Target, a bacterial ester cyclase: MSNAQIVLDSIESIWNKGELDRIPEFYTEEFISYQGDHGLFDWPPGRDGLKQVVTTMRTAFPDYLEEPAIVFSEDDLVIVRQAISGTNTGDASFPATGKQMKVVDMMICRLKDGKLHEQWGLTDNYAMLIQLGMLEPLV

Starting design, a 64-residue minibinder: KSIEEIFLKISEKKQLSENALQVLKDMIEEMIENGADPYNVRAMLKIVASVSGYDEEEAEELLS

Computed backbone of the complex, before any changes:
């Protein structure tokens, strides 16, 4: 199985289906996420942080969906550009707004031994906050 | 301080291939063309630096 397919399968299983018990199948024990502050919540470290973020997003957006559009893979590196969408009908670390969002997300992964080992990501949180009505556009 | 200058310096770390760097550069240029908030553009540049082994302080110096 290619590194690109491993990353795509992890998106489908973990993010799109919420199969959190399968995280050890896709992510190394030493997994590190380098997500910075991106607006709605902190991204805690490690596998536990991943579980918390996935839970938060799927709670806030019960119809949460990631749709990969561009995938680049070379050696241990996989780069994904995707759409993230959902309807904010659930209360999570922020209260439900009832509004829909669809934004661009970019993900960079380094794999080790067929598993995600390091991850960087950027979600267009500015667009998301505007779409959820939590931020006014700059003039 | 141009995108070109930043990517040239990042390439000197030799942690990303020329192909990977070009993909990331194209994505950032597309973000800019689509009117992305400067904060998001800077955040993406910091990500590319981090993937290439820059720590937070080094990345801030690179982007200054």
């Amino acid at each position: 199985m290619s590194n690109a397919q491993i990353v795509l399968d992890s998106i489908e299983s973990i993010w799109n289906k919420g199969e959190l018990d399968r995280i050890p199948e896709f992510y190394t024990e030493e997994f590190i996420s380098y997500q910075g502050d991106h607006g709605l919540f902190d991204w805690p470290p490690g596998r536990d942080g991943l579980k918390q973020v996935v839970t938060t997003m799927r709670t806030a957006f019960p119809d949460y969906l990631e749709e990969p559009a561009i995938v680049f893979s070379e050696d241990d590196l996989v780069i994904v550009r995707q759409a993230i969408s959902g309807t904010n009908t659930g209360d999570a670390s922020f209260p439900a707004t009832g509004k829909q969002m669809k934004v661009v997300d970019m993900m960079i992964c380094r794999l080790k031994d067929g598993k995600l080992h390091e991850q960087w990501g950027l979600t267009d949180n500015y667009a998301m906050l505007i779409q959820l009505g939590m931020l006014e556009p700059l003039v | 301080k141009s995108i070109e200058e930043i990517f040239l310096k990042i390439s000197e770390k030799k942690q990303l291939s020329e192909n990977a760097l070009q993909v990331l550069k194209d994505m950032i240029e597309e973000m800019i063309e689509n009117g992305a908030d400067p904060y998001n553009v800077r955040a993406m540049l910091k990500i590319v630096a981090s993937v290439s082994g820059y720590d937070e302080e080094e990345a801030e110096e690179l982007l200054s």

The site lies mostly on the target's strands, where Phe72, Ile79, Met106, Ile108, Trp120 and Leu122 form a hydrophobic surface accompanied by charged Glu74, Arg81, Arg110 and Asp124. The binder covers it with helices 2 and 3 and the loop before helix 2. All structures and binding effects here are computed, not measured.

Each variant derives from the parent sequence, the best design so far. Residues belong to the binder unless identified as the target's.

## Variant 1

In p.Leu16Glu/p.Glu30Gln/p.Asn40Arg/p.Ile47Glu, the outgoing Leu16 rests on target Leu77, and Ile47 on target Trp120 and Leu122. Glu30 and Asn40 make polar contacts with target Arg81 and Asp124, respectively. The modelled interface deteriorates sharply. Glu16 and Arg40 form salt bridges to target Arg110 and Asp124, but Glu47 hardly engages. Placing a charge at a hydrophobic contact probably costs more than the bridges return.

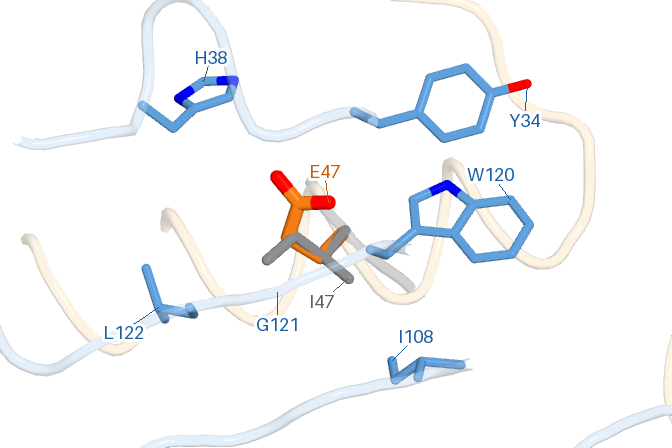
Substitution p.Ile47Glu near target Trp120 and Leu122, with the old side chain gray, the new one orange and target residues blue. Only one of the repeated predictions is pictured each time, with dashes for its possible hydrogen bonds; the text follows the consensus of the predictions, so the two can differ.

## Variant 2

The set p.Met27Glu/p.Asn40Phe/p.Ala43Gly replaces a methionine lying on target Ile70, Ile79 and Met106, an asparagine hydrogen-bonded to target Asp124, and an alanine against target Leu122. It is expected to enhance affinity and becomes the parent sequence.

Phe40 spreads over target Val104, Leu122, Thr123 and Asp124, while Gly43 only grazes the surface. Glu27 meets target Val71 and takes over Glu30's salt bridge to target Arg81. Broader aromatic packing and the new ion pair may both help, though neither is isolated.

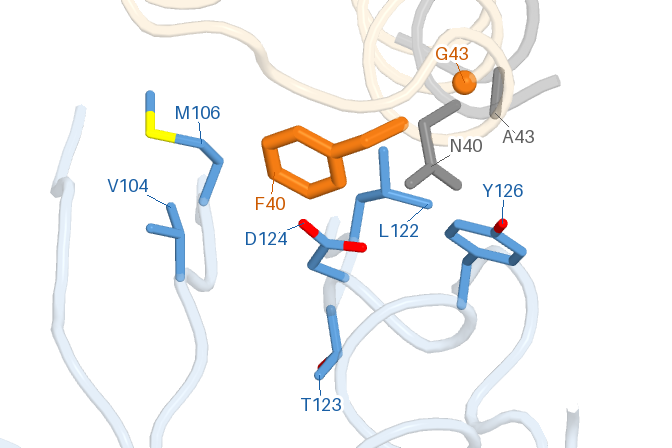
Substitutions p.Asn40Phe/p.Ala43Gly beside target Val104, Leu122 and Asp124.

## Variant 3

Leu24 contacts target Ile79 and Ile108, Tyr39 target Tyr126 and Leu138, and Met44 target Met106 and Leu122. Replacing them through p.Leu24Gln/p.Tyr39Arg/p.Met44Phe is predicted to be strongly deleterious. No reliable binding mode emerges. Burying a polar amide at position 24 is one plausible cause, and crowding by Phe44 another.

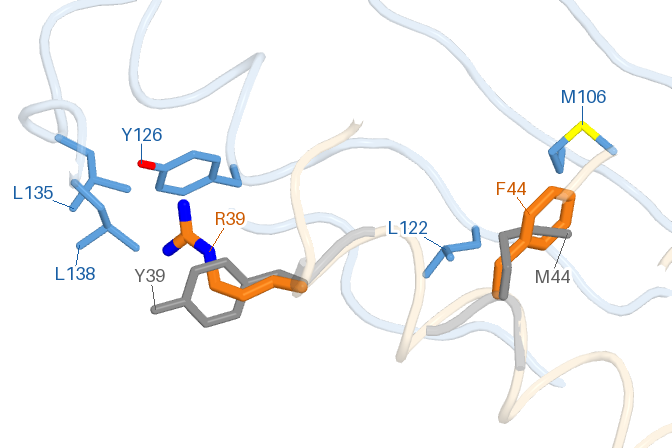
Substitutions p.Tyr39Arg/p.Met44Phe overlaid on the parent pose, near target Met106, Leu122 and Tyr126.

## Variant 4

Here p.Tyr39Trp/p.Phe40Ala/p.Gly43Phe alters the tyrosine on target Tyr126 and Leu138, the ring spanning target Val104 and Leu122, and the nearby glycine. The combination is expected to reduce affinity. Trp39 finds target His38 and Phe43 reaches target Gly36 and Leu122, but Ala40 holds no lasting contact. A ring one turn along apparently cannot stand in for Phe40.

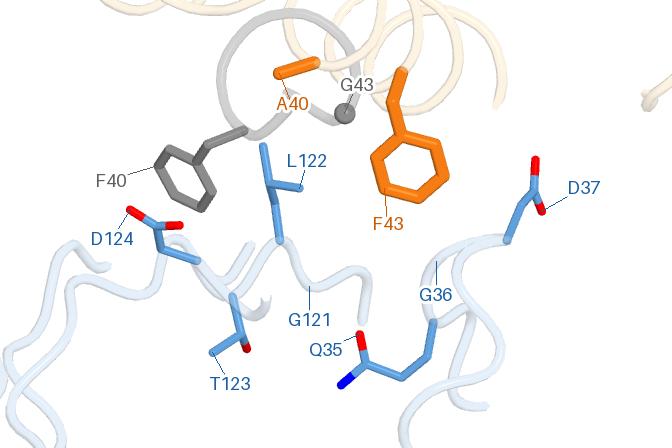
Substitutions p.Phe40Ala/p.Gly43Phe with target Gly36, Leu122 and Asp124.

## Variant 5

Asn19 lies against target Phe72, while Asp37 touches target Tyr126 close to the like charge of target Asp124. The pair p.Asn19Arg/p.Asp37His is predicted to be neutral, so the parent sequence stays. Both packing contacts persist, Arg19 adds a salt bridge to target Glu74, and the acidic pairing disappears. These seemingly favorable changes do not explain the flat result.

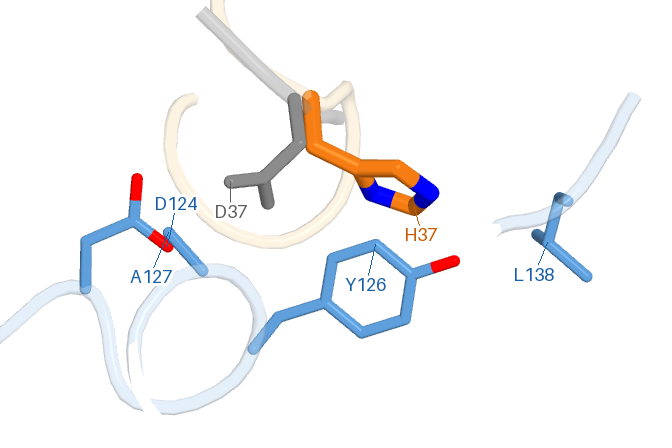
Substitution p.Asp37His near target Asp124 and Tyr126.

## Variant 6

The substitutions p.Leu24Asn/p.Glu27Ile/p.Asp37Asn/p.Val51Leu affect Leu24 on target Ile79 and Ile108, Glu27's bridge to target Arg81, Asp37 on target Tyr126, and Val51 on target Ile108 and Trp120. They are expected to reduce affinity greatly, and the binder cannot be placed with confidence. Losing a hydrophobic anchor and an ion pair together may be responsible.

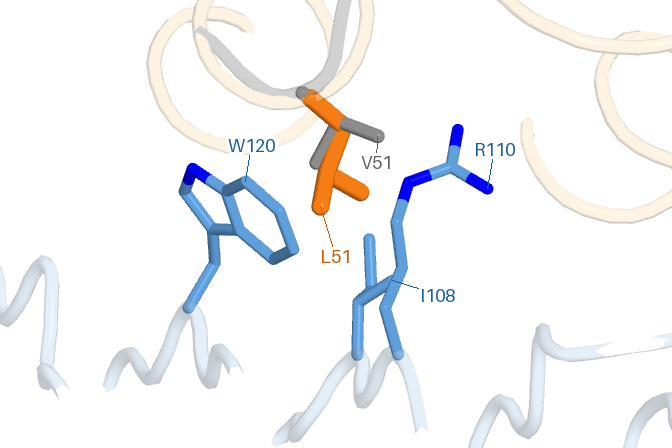
Substitution p.Val51Leu superimposed on the parent pose, beside target Ile108, Arg110 and Trp120.

## Variant 7

With p.Leu24Arg/p.Gly43Ala/p.Val51Asn, two side chains touching target Ile108 change, along with the glycine skimming target Leu122. The modelled interface deteriorates severely, leaving no dependable pose. Since the starting design accommodates Ala43, the likelier problem is polar Arg24 and Asn51 facing a nonpolar surface.

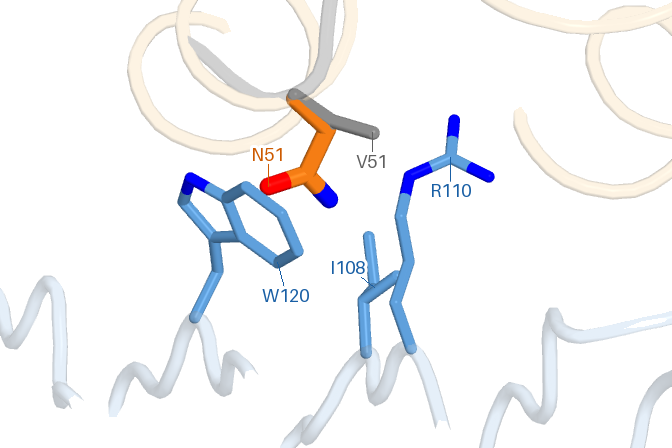
Substitution p.Val51Asn placed on the parent pose, with target Ile108, Arg110 and Trp120.

## Variant 8

Asp37 sits by target Asp124 and Tyr126, and Ser50 hydrogen-bonds to target Trp120. After p.Asp37His/p.Ser50Met, expected affinity is essentially unchanged, and neither substitution is kept. His37 still touches target Tyr126, while Met50 and Ile47 reach target Tyr34. The added packing may offset the lost hydrogen bond.

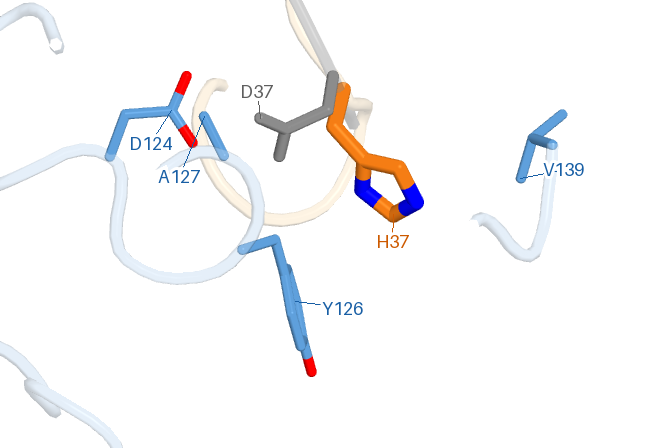
Substitution p.Asp37His among target Asp124, Tyr126 and Ala127.

## Variant 9

The set p.Leu16Gln/p.Leu24Val/p.Met31Leu changes Leu16 on target Leu77, Leu24 on target Ile79 and Ile108, and Met31 on target Met106. It is predicted to be highly deleterious, with no convincing arrangement of the complex. Valine is hydrophobic but shorter and less helix-friendly than leucine, so shape may matter at position 24, although the other substitutions could equally be responsible.

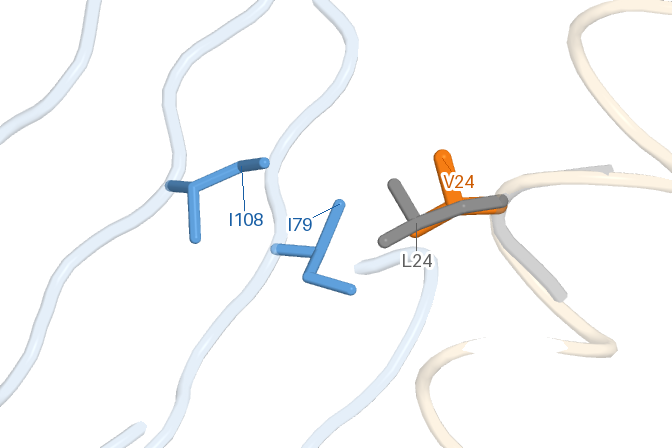
Substitution p.Leu24Val mapped onto the parent pose, next to target Ile79 and Ile108.

## Variant 10

Leu16 meets target Leu77, Val23 target Val71 and Phe72, and Ile47 target Ile108 and Trp120. Introducing p.Leu16Tyr/p.Val23Ile/p.Ile47Val is expected to reduce affinity substantially. The binder's position becomes uncertain. All three residues remain largely hydrophobic, which suggests that this surface is sensitive to side-chain size.

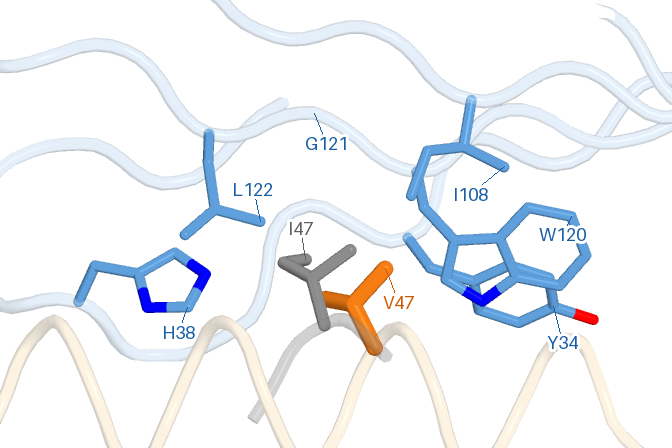
Substitution p.Ile47Val with target Ile108, Trp120 and Leu122.

## Variant 11

In p.Asn19Met/p.Ala20Tyr/p.Met31Val, the first two outgoing residues lie against target Phe72 and the third against target Met106. The modelled interface deteriorates markedly, and no trustworthy contacts can be read. Tyrosine may be too large for the space that Ala20 occupies.

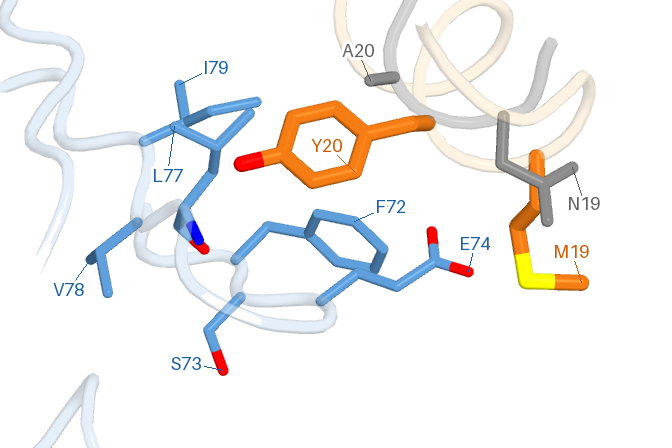
Substitutions p.Asn19Met/p.Ala20Tyr near target Phe72, Glu74 and Leu77.

## Variant 12

Ser17 hydrogen-bonds to target Glu74, and Met31 leans on target Met106. The pair p.Ser17Gln/p.Met31Gln is predicted to be strongly deleterious. Gln17 bonds to target Asp75 instead, and Gln31 only brushes target Arg81 and Val104. Asn19 gains a hydrogen bond to target Glu74, while Gln15 loses its backbone bond to target Arg110. The reshuffled polar contacts probably cannot replace the methionine's packing.

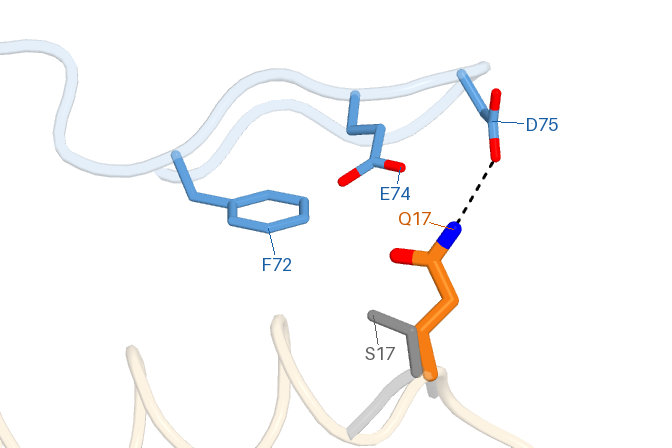
Substitution p.Ser17Gln beside target Phe72, Glu74 and Asp75.

## Variant 13

The combination p.Ala20Val/p.Glu27Lys/p.Phe40Leu replaces the alanine on target Phe72, the glutamate paired with target Arg81, and the ring over target Val104 and Leu122. A large reduction in affinity is expected, and the model settles on no credible pose. Repulsion between Lys27 and target Arg81 is plausible, as are crowding at position 20 and reduced coverage at 40.

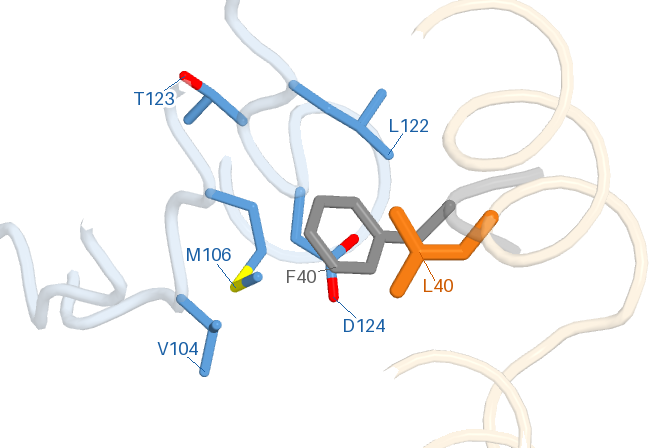
Substitution p.Phe40Leu with target Val104, Leu122 and Asp124.

## Variant 14

Met44 rests on target Met106 and Leu122, and Val51 on target Ile108 and Trp120. With p.Met44Leu/p.Val51Ala, the modelled interface improves, and this becomes the parent sequence. Both positions keep their partners. In addition, Ile47 reaches target Gly121 and Leu122, and Glu27 reaches target Met106. Together, the more compact nonpolar side chains may let helix 3 settle closer to the strands.

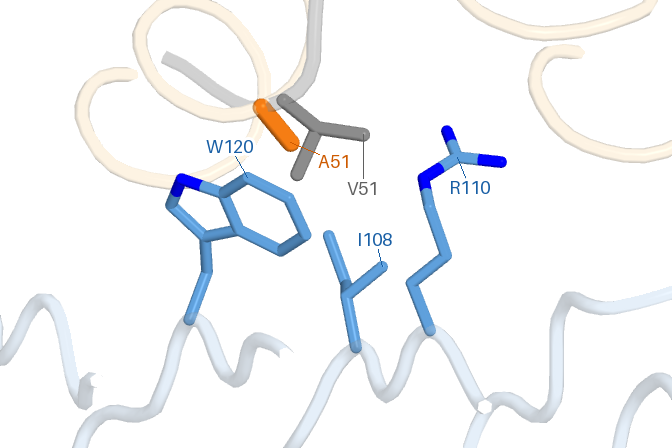
Substitution p.Val51Ala near target Ile108, Arg110 and Trp120.

## Variant 15

The pair p.Asn19Lys/p.Tyr39Asp changes Asn19 on target Phe72 and Tyr39 on target Tyr126 and Leu138. It is predicted to be neutral and is not carried forward. Lys19 retains the contact with target Phe72, whereas Asp39 merely skims target His38. The tyrosine's packing therefore seems dispensable in this setting.

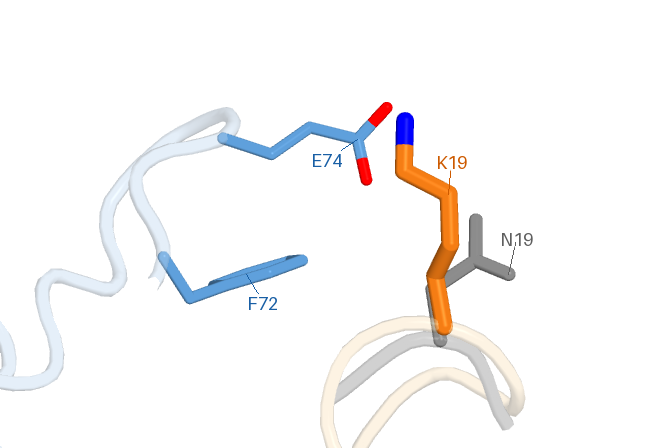
Substitution p.Asn19Lys beside target Phe72 and Glu74.

## Variant 16

Leu24 sits on target Ile79 and Ile108, Lys46 has no stable partner, and Ser50 bonds to target Trp120. The set p.Leu24His/p.Lys46Asn/p.Ser50Asn is expected to reduce affinity sharply. No well-defined complex results. Histidine's polar ring probably suits the aliphatic patch poorly, consistent with the earlier variants that replace Leu24.

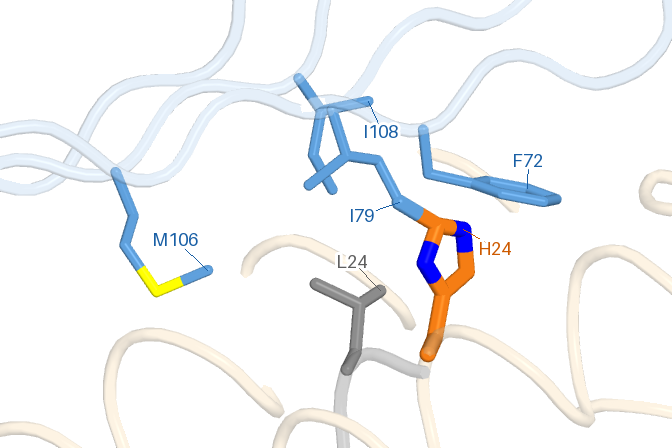
Substitution p.Leu24His among target Phe72, Ile79, Met106 and Ile108.

## Variant 17

Before p.Gln15Val/p.Asn19Arg/p.Ala36Ser/p.Ser50Met, Gln15 grazes target Arg110, Asn19 touches target Phe72, Ala36 lacks a lasting contact, and Ser50 bonds to target Trp120. The set is predicted to be beneficial and becomes the parent sequence.

Arg19 keeps its packing and adds a salt bridge to target Glu74, while Val15, Ser36 and Met50 make little or no contact. Elsewhere, Lys46 meets target Gly36, Ile47 meets target Ile108, and Glu56 hydrogen-bonds to target His38. Arg19 and Met50 each appear in an earlier neutral variant, so the gain may depend on the combination or the changed parent sequence.

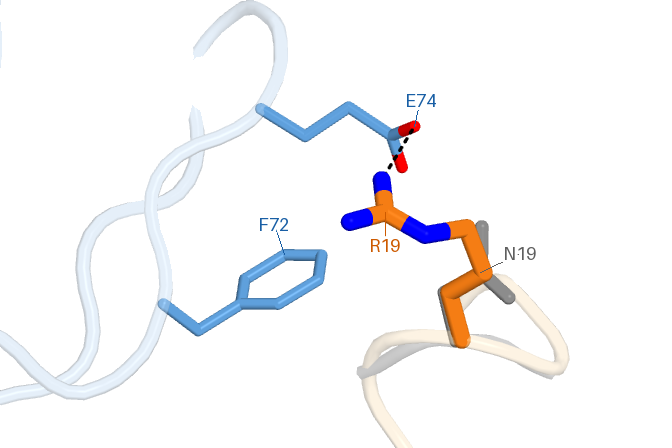
Substitution p.Asn19Arg with target Phe72 and Glu74.

## Variant 18

Glu27 lies on target Val71 and Met106 and pairs with target Arg81, while Met50 lightly touches target Gln35, Gly36 and Trp120. Under p.Glu27Arg/p.Met50Ala, the modelled interface deteriorates greatly. Ala50 makes a backbone hydrogen bond to target Trp120, but Arg27 loses the salt bridge and most packing, and Tyr39 and Lys46 also lose contacts. Charge reversal beside target Arg81 is the likeliest cause.

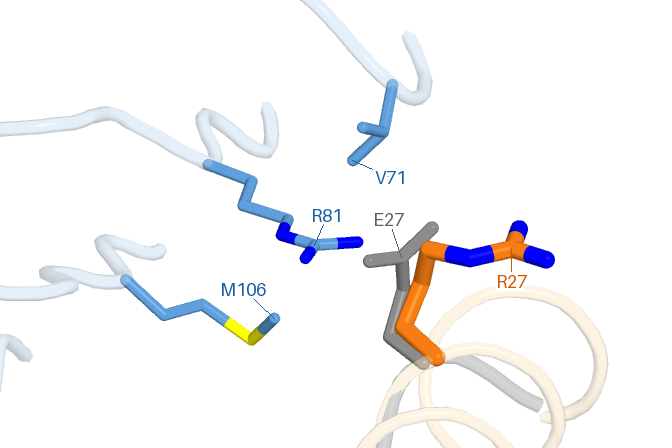
Substitution p.Glu27Arg near target Val71, Arg81 and Met106.

## Resulting design

The best design overall is variant 17: KSIEEIFLKISEKKVLSERALQVLKDEIEEMIENGSDPYFVRGLLKIVAMASGYDEEEAEELLS

It carries the substitutions of variants 2, 14 and 17, and its confidently modelled interface is greatly improved over the start.

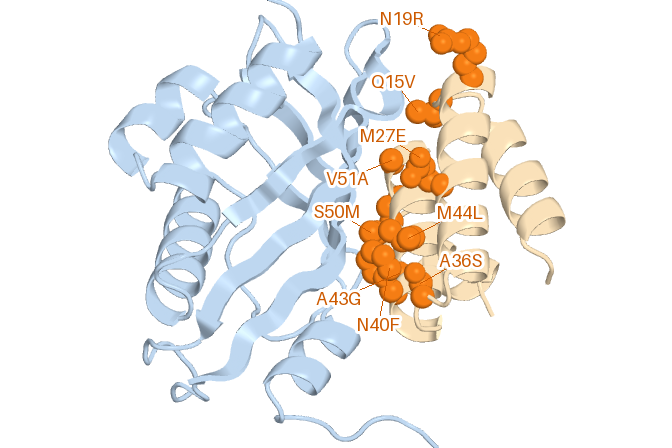
The whole final complex, with the target pale blue, the binder pale orange and side chains that differ from the start as orange spheres.

## What the predictions favor

The predictions favor a closely fitted nonpolar core, though every position is judged from combined substitutions. That means leucine at 24 against target Ile79 and Ile108, phenylalanine at 40 over target Val104 and Leu122, and isoleucine at 47 against target Trp120. Compact Leu44 and Ala51 complete the face of helix 3, while Leu16, small Ala20, Val23 and Met31 are best retained.

Around this core, they favor complementary charge, chiefly glutamate at 27 facing target Arg81 and, less certainly, arginine at 19 facing target Glu74. Positions 19, 37, 39 and 50 tolerate some variation. They disfavor polar or charged residues at 24, 31, 47 and 51, added bulk at 20, and positive charge at 27. Extra salt bridges are not expected to make up for lost hydrophobic packing.